Target, 2-amino-4-hydroxy-6-hydroxymethyldihydropteridine pyrophosphokinase from Litoribacter ruber: MSQVVLLLGGNIGDRLKYLSRANSEMQKVFSIKKLSAVYETAPWGTDSQQAYLNQAMVVDTDMPAQEVLEVILGIEQKLDRVREQKWGDRTMDIDLIYYEDLVIQSENLTIPHPLMQDRRFVLIPLVEILPDFVHPVFGKSTRKLLEECLDRSEVSQLDQ

Starting design, a 92-residue minibinder: MDEEARRFAEEAIRVARNIARQLGPENPEEVKQYLLIYMKILRKRYRQGLSPEELEEFVDRSVELLRAGSSEEFERYVRETAEKFGRRRARL

The site consisted mostly of target loops, with a hydrophobic stretch formed by V103, P136, V137 and F138, and the charged D118, K140 and E148 nearby. From binder helix 1, V15, N18, I19, Q22 and L23 lay against the hydrophobic stretch, while R7 and E11 formed salt bridges with target E148 and K140, respectively. From binder helix 2, Y34 met target V103, Q105 and T110, Y38 met target H135, V137 and F138, and R45 paired with target D118. All structures and binding outcomes here were computed, and none was measured.

## Trial 1: Q to L at position 22

Binder Q22, on helix 1, hydrogen-bonded to the backbone of target D101 and V103 and rested against L102 and V103. With leucine in its place, the binder seemed in the prediction to hold the target more strongly than the starting design did, and this variant became the current lead.

L22 gave up the hydrogen bonds, kept target V103 and reached P136. Covering these two nonpolar side chains was probably worth more than polar bonds that water could also supply.

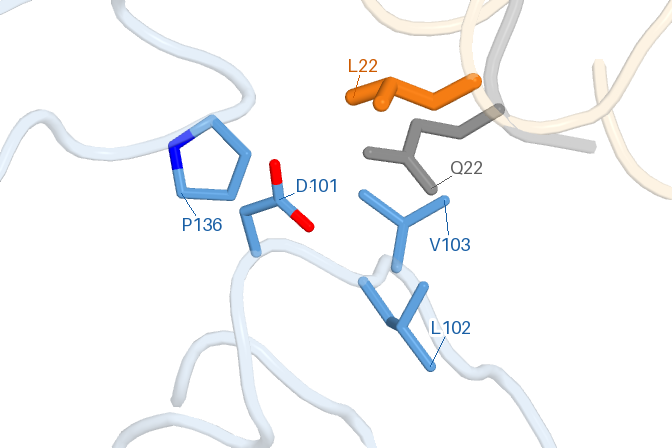
Q to L at position 22, with the old side chain in gray, the new one in orange and target D101, L102, V103 and P136 in blue. Here and below, any dashes link polar atoms that lie close in one sampled model; the description keeps to bonds found in a majority of the models.

## Trial 2: A to F at position 12

Binder A12, on helix 1, had no lasting contact with the target. Carrying phenylalanine there, the binder was predicted to bind far worse than the current lead, and alanine stayed.

The variant could not be placed reliably on the target, so contacts offered no explanation. A large ring may have crowded the binder's own helices.

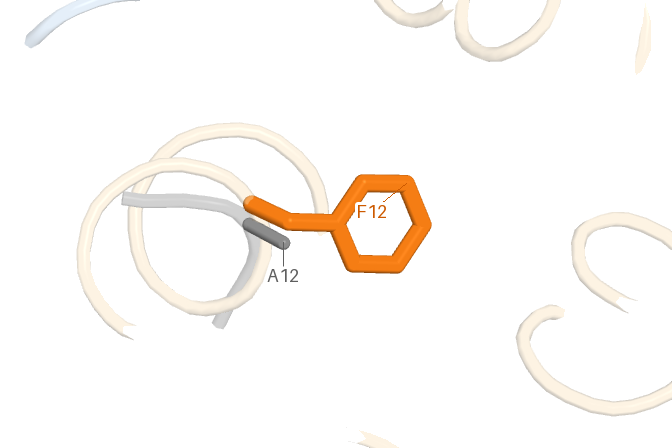
A to F at position 12, with no target residue near enough to be drawn.

## Trial 3: I to V at position 41

Binder I41, on helix 2, leaned on target Q117, and the swap shortened it by one carbon. As I read the prediction, this was a large loss for binding, and it was not kept.

V41 only grazed target P114, L115, Q117 and D118, and binder Y38 lost its contact with target H135. The extra carbon of isoleucine likely filled a gap and helped seat helix 2.

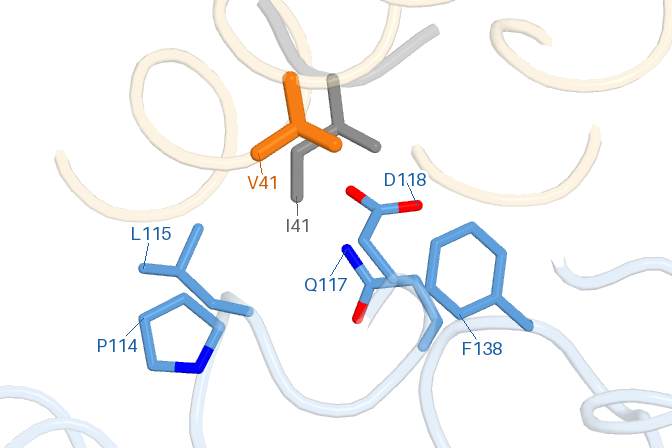
I to V at position 41, beside target P114, L115, Q117, D118 and F138.

## Trial 4: R to V at position 14

In the current lead, R14 on helix 1 held its positive charge close to target K140. The computed verdict on valine was improved binding, and the swap was carried forward alongside L22.

V14 made only glancing contact with target V137 and F138, so the gain probably came from relieving repulsion with K140. Binder E11 now sat near the like-charged target E148, apparently at a tolerable cost.

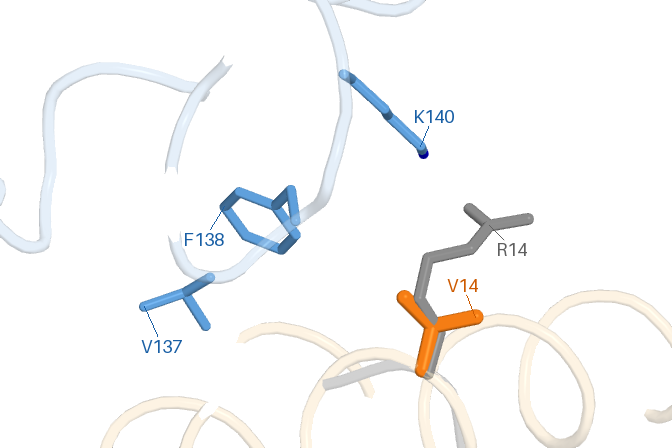
R to V at position 14, beside target V137, F138 and K140.

## Trial 5: N to F at position 18

Binder N18, on helix 1, lay against target V137 and hydrogen-bonded to its backbone. The phenylalanine variant had far lower predicted affinity than the current lead and was dropped.

No dependable bound arrangement emerged. The ring could not supply the side-chain hydrogen bond and may also have been too bulky so close to the target loop.

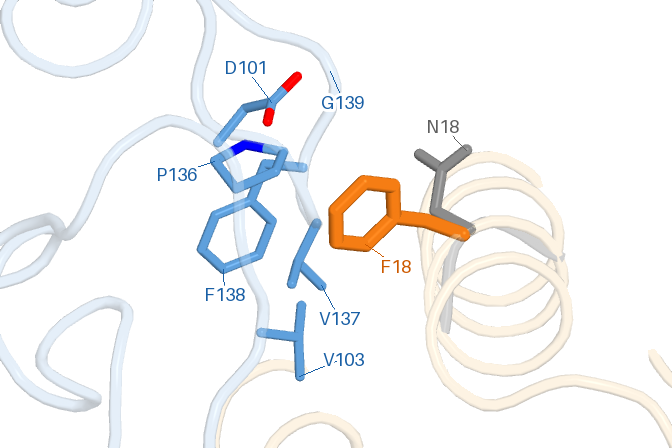
N to F at position 18, laid onto the earlier design's pose, with target D101, V103 and P136 through G139.

## Trial 6: N to L at position 18

This swap put leucine, nearer to asparagine in size, where binder N18 bonded to the backbone of target V137. The call was that modelled binding fell sharply against the current lead, so N18 remained.

Again the complex was uncertain. Since two nonpolar residues of different sizes both fared badly, the missing hydrogen bond looked a likelier cause than bulk alone. The trade of amide for leucine that helped at position 22 did not transfer here.

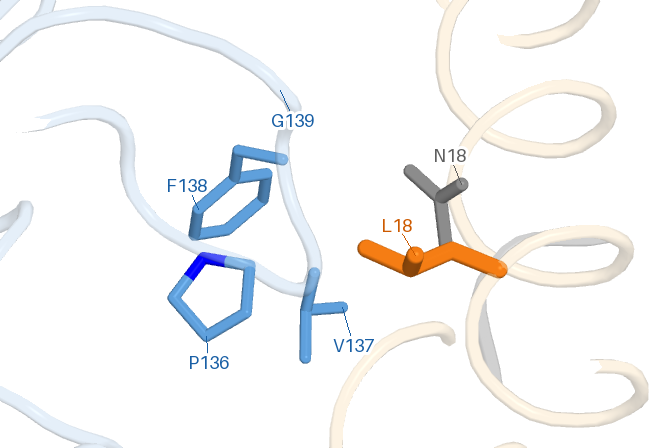
N to L at position 18, laid onto the earlier design's pose, with target P136, V137, F138 and G139.

## Trial 7: Y to T at position 38

Binder Y38, on helix 2, spanned target H135, V137 and F138. The threonine variant appeared, by prediction, to bind much less strongly than the current lead and was set aside.

T38 reached only target F138, and binder Y34 lost its hydrogen bond to the target I111 backbone. New contacts, from binder L23 to target I104 and Q105 and from binder E30 to Q105, did not compensate. Removing the broad ring probably left the loop poorly covered and let the binder shift.

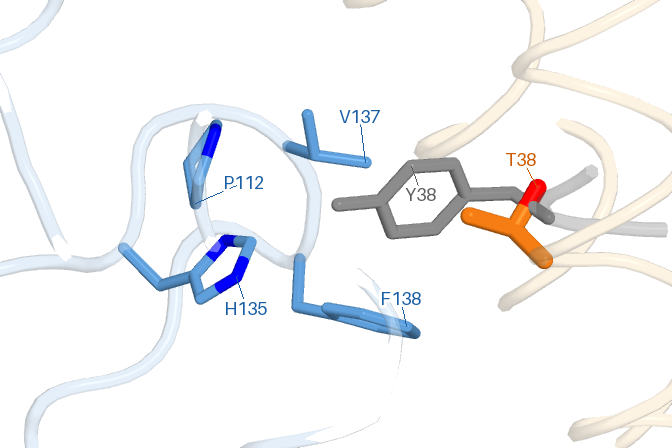
Y to T at position 38, beside target P112, H135, V137 and F138.

## Trial 8: L to I at position 22

Binder L22 touched target V103 and P136. With isoleucine there, the binder was expected to bind far worse than the current lead, and leucine was retained.

I22 touched the same two residues, so the contacts did not explain the drop. Branching nearer the backbone may have suited the helix or the local fit less well.

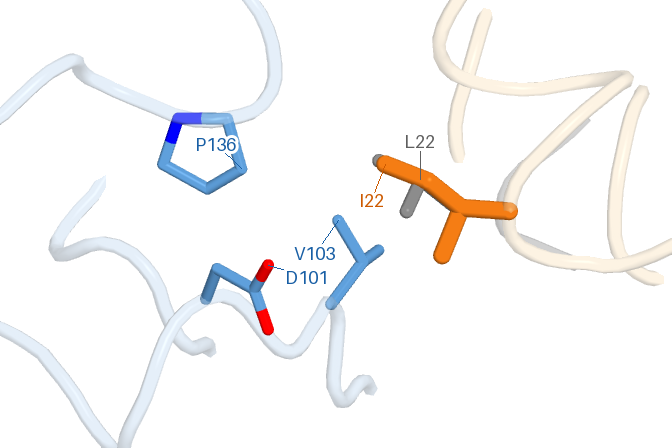
L to I at position 22, beside target D101, V103 and P136.

## Trial 9: Y to R at position 34

Binder Y34, on helix 2, sat against target V103 and Q105 and hydrogen-bonded to the backbone of I111. I took the prediction for arginine as a heavy loss for binding, and the current lead stood.

R34 kept both packing partners and bonded to the target Q105 backbone instead, but binder L22 and L23 both came away from target V103. Accommodating the long, charged side chain may have pulled helix 1 off that hydrophobic spot.

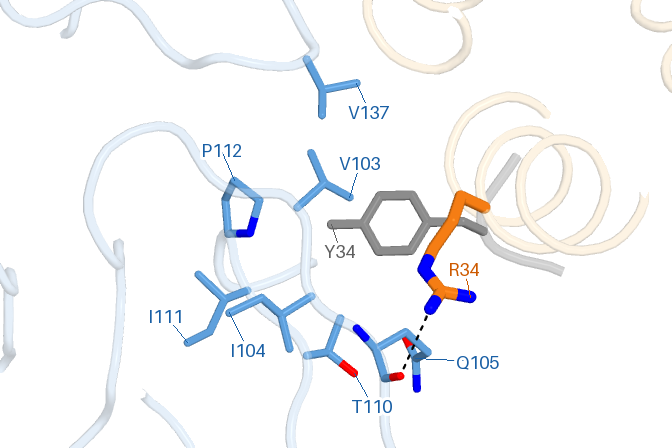
Y to R at position 34, with target residues including V103, Q105, T110 and I111.

## Trial 10: Q to M at position 48

Binder Q48 lay in a loop and had no regular partner on the target. The predicted verdict on methionine was essentially unchanged binding, and the swap was not adopted.

M48 found no partner either, which suggested that the position lay outside the working interface.

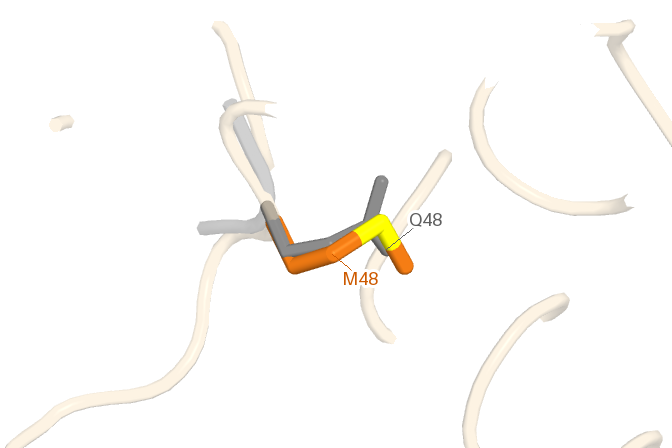
Q to M at position 48, with no target residue within drawing range.

## Trial 11: V to L at position 15

Binder V15, on helix 1, nestled against target V137 and F138. For the leucine variant, computed affinity was far below that of the current lead, so valine stayed.

The variant had no trustworthy placement on the target. The space against the loop may have been too tight for one more carbon.

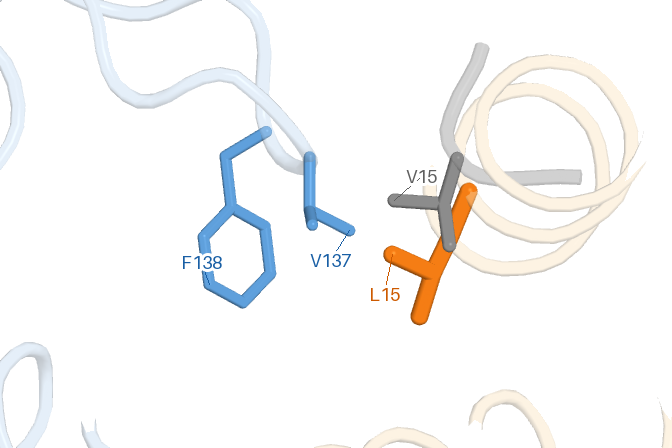
V to L at position 15, beside target V137 and F138.

## Trial 12: L to F at position 23

Binder L23, on helix 1, contacted target V103. The call for phenylalanine was that predicted binding went steeply down, and the current lead was unchanged.

F23 still touched V103, but binder L22 lost target P136. Binder Y34 moved its backbone hydrogen bond from target I111 to Q105, which binder I37 now also touched. The larger ring seemingly nudged its neighbors into a poorer fit.

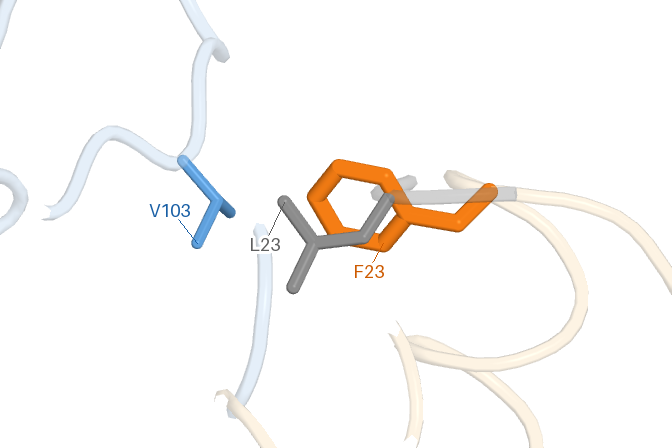
L to F at position 23, beside target V103.

## Trial 13: Y to N at position 38

Here a small amide replaced the binder ring that covered target H135, V137 and F138. The asparagine variant seemed to bind far more weakly than the current lead when modelled, and Y38 was kept.

No convincing complex was obtained. Together with the threonine result, this suggested that a small polar side chain could not stand in for the aromatic surface.

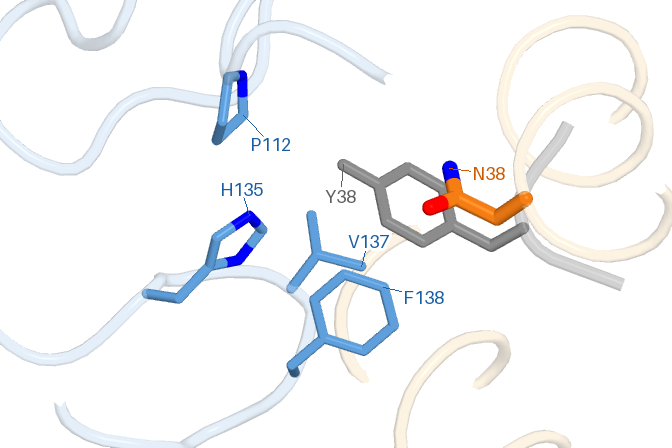
Y to N at position 38, beside target P112, H135, V137 and F138.

## Trial 14: Y to V at position 34

Binder Y34 still lay on target V103 and Q105, with its hydrogen bond to the I111 backbone. Carrying valine instead, the binder was predicted to bind better than the current lead, and the swap joined L22 and V14.

V34 kept both packing contacts without the hydrogen bond and, unlike arginine, cost no contacts elsewhere. The bond to target I111 was evidently dispensable. No new contact explained the gain, though a compact nonpolar residue may have let the helices settle more comfortably.

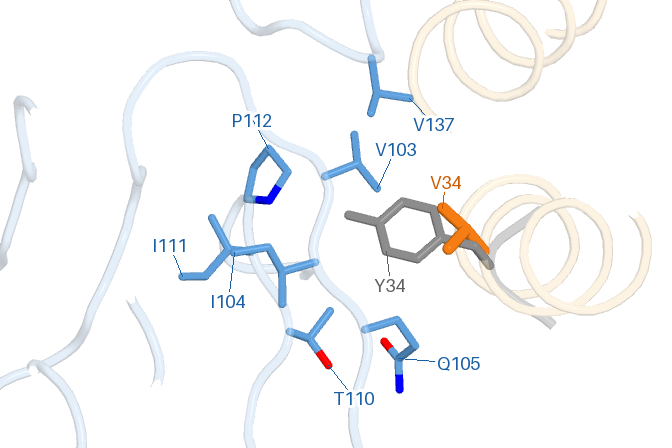
Y to V at position 34, with target residues including V103, Q105, T110 and I111.

## Trial 15: R to L at position 45

Binder R45, on helix 2, formed a salt bridge with target D118 and a hydrogen bond to the backbone of E148. To my eye, the computed result for leucine was a major loss for binding, and arginine remained.

The variant's position on the target was unresolved. Leucine could make neither polar interaction, so the swap probably removed an anchor for helix 2.

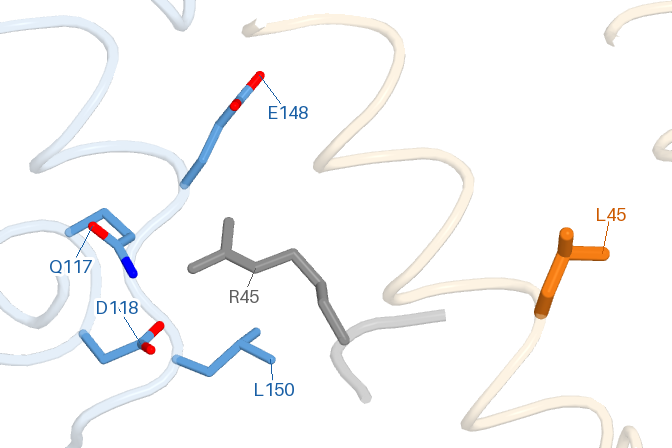
R to L at position 45, laid onto the earlier design's pose, with target Q117, D118, E148 and L150.

## Trial 16: V to M at position 15

This swap placed a longer, flexible side chain where binder V15 met target V137 and F138. The verdict on methionine was greatly reduced predicted binding relative to the current lead, and it was discarded.

M15 kept both partners, leaving the drop unexplained by contacts alone. As with leucine, extra length may have held helix 1 away from the loop.

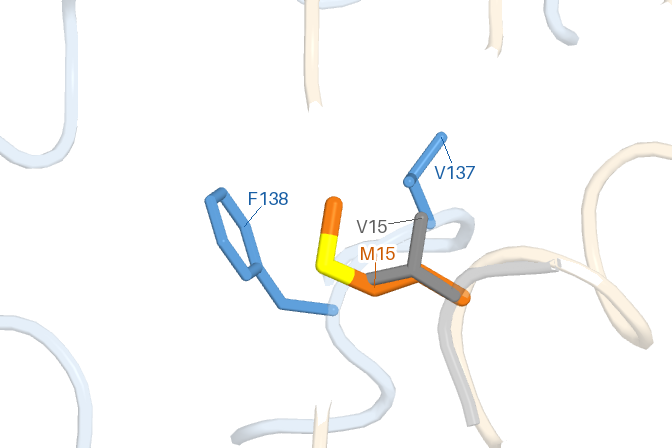
V to M at position 15, beside target V137 and F138.

## The best design and what the target favored

The best design overall came from trial 14: MDEEARRFAEEAIVVARNIARLLGPENPEEVKQVLLIYMKILRKRYRQGLSPEELEEFVDRSVELLRAGSSEEFERYVRETAEKFGRRRARL

It combined Q to L at position 22, R to V at position 14 and Y to V at position 34. It was predicted to bind far better than the starting design, and its interface was modelled with confidence.

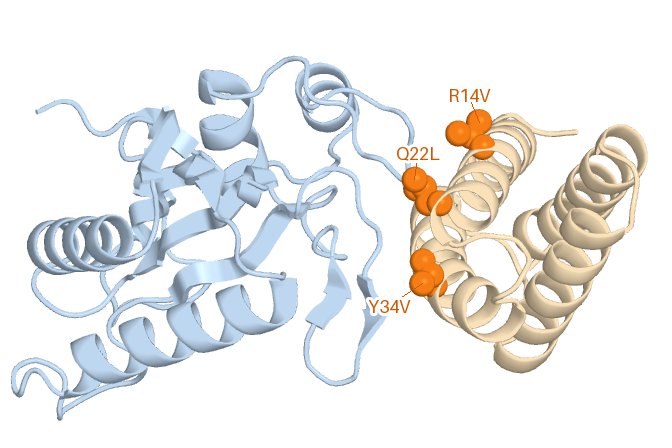
The whole final complex, with the target in pale blue, the binder in pale orange and the side chains changed from the start as orange spheres.

The predictions favored closely sized nonpolar side chains on the binder: valine at 15 against target V137 and F138, leucine at 22 across V103 and P136, leucine at 23 on V103, valine at 34 on V103 and Q105, and isoleucine at 41 on Q117. They also favored the broad tyrosine ring at 38 over target H135, V137 and F138. Two polar binder residues appeared worth keeping, N18 for the target V137 backbone and R45 for target D118 and the E148 backbone, while position 14 did better uncharged beside target K140. Binder R7, E11 and I19 retained their contacts but were never varied.

The predictions argued against extra bulk at binder positions 12, 15 and 23, smaller residues at 38 and 41, isoleucine at 22, arginine at 34, and nonpolar replacements at 18 and 45.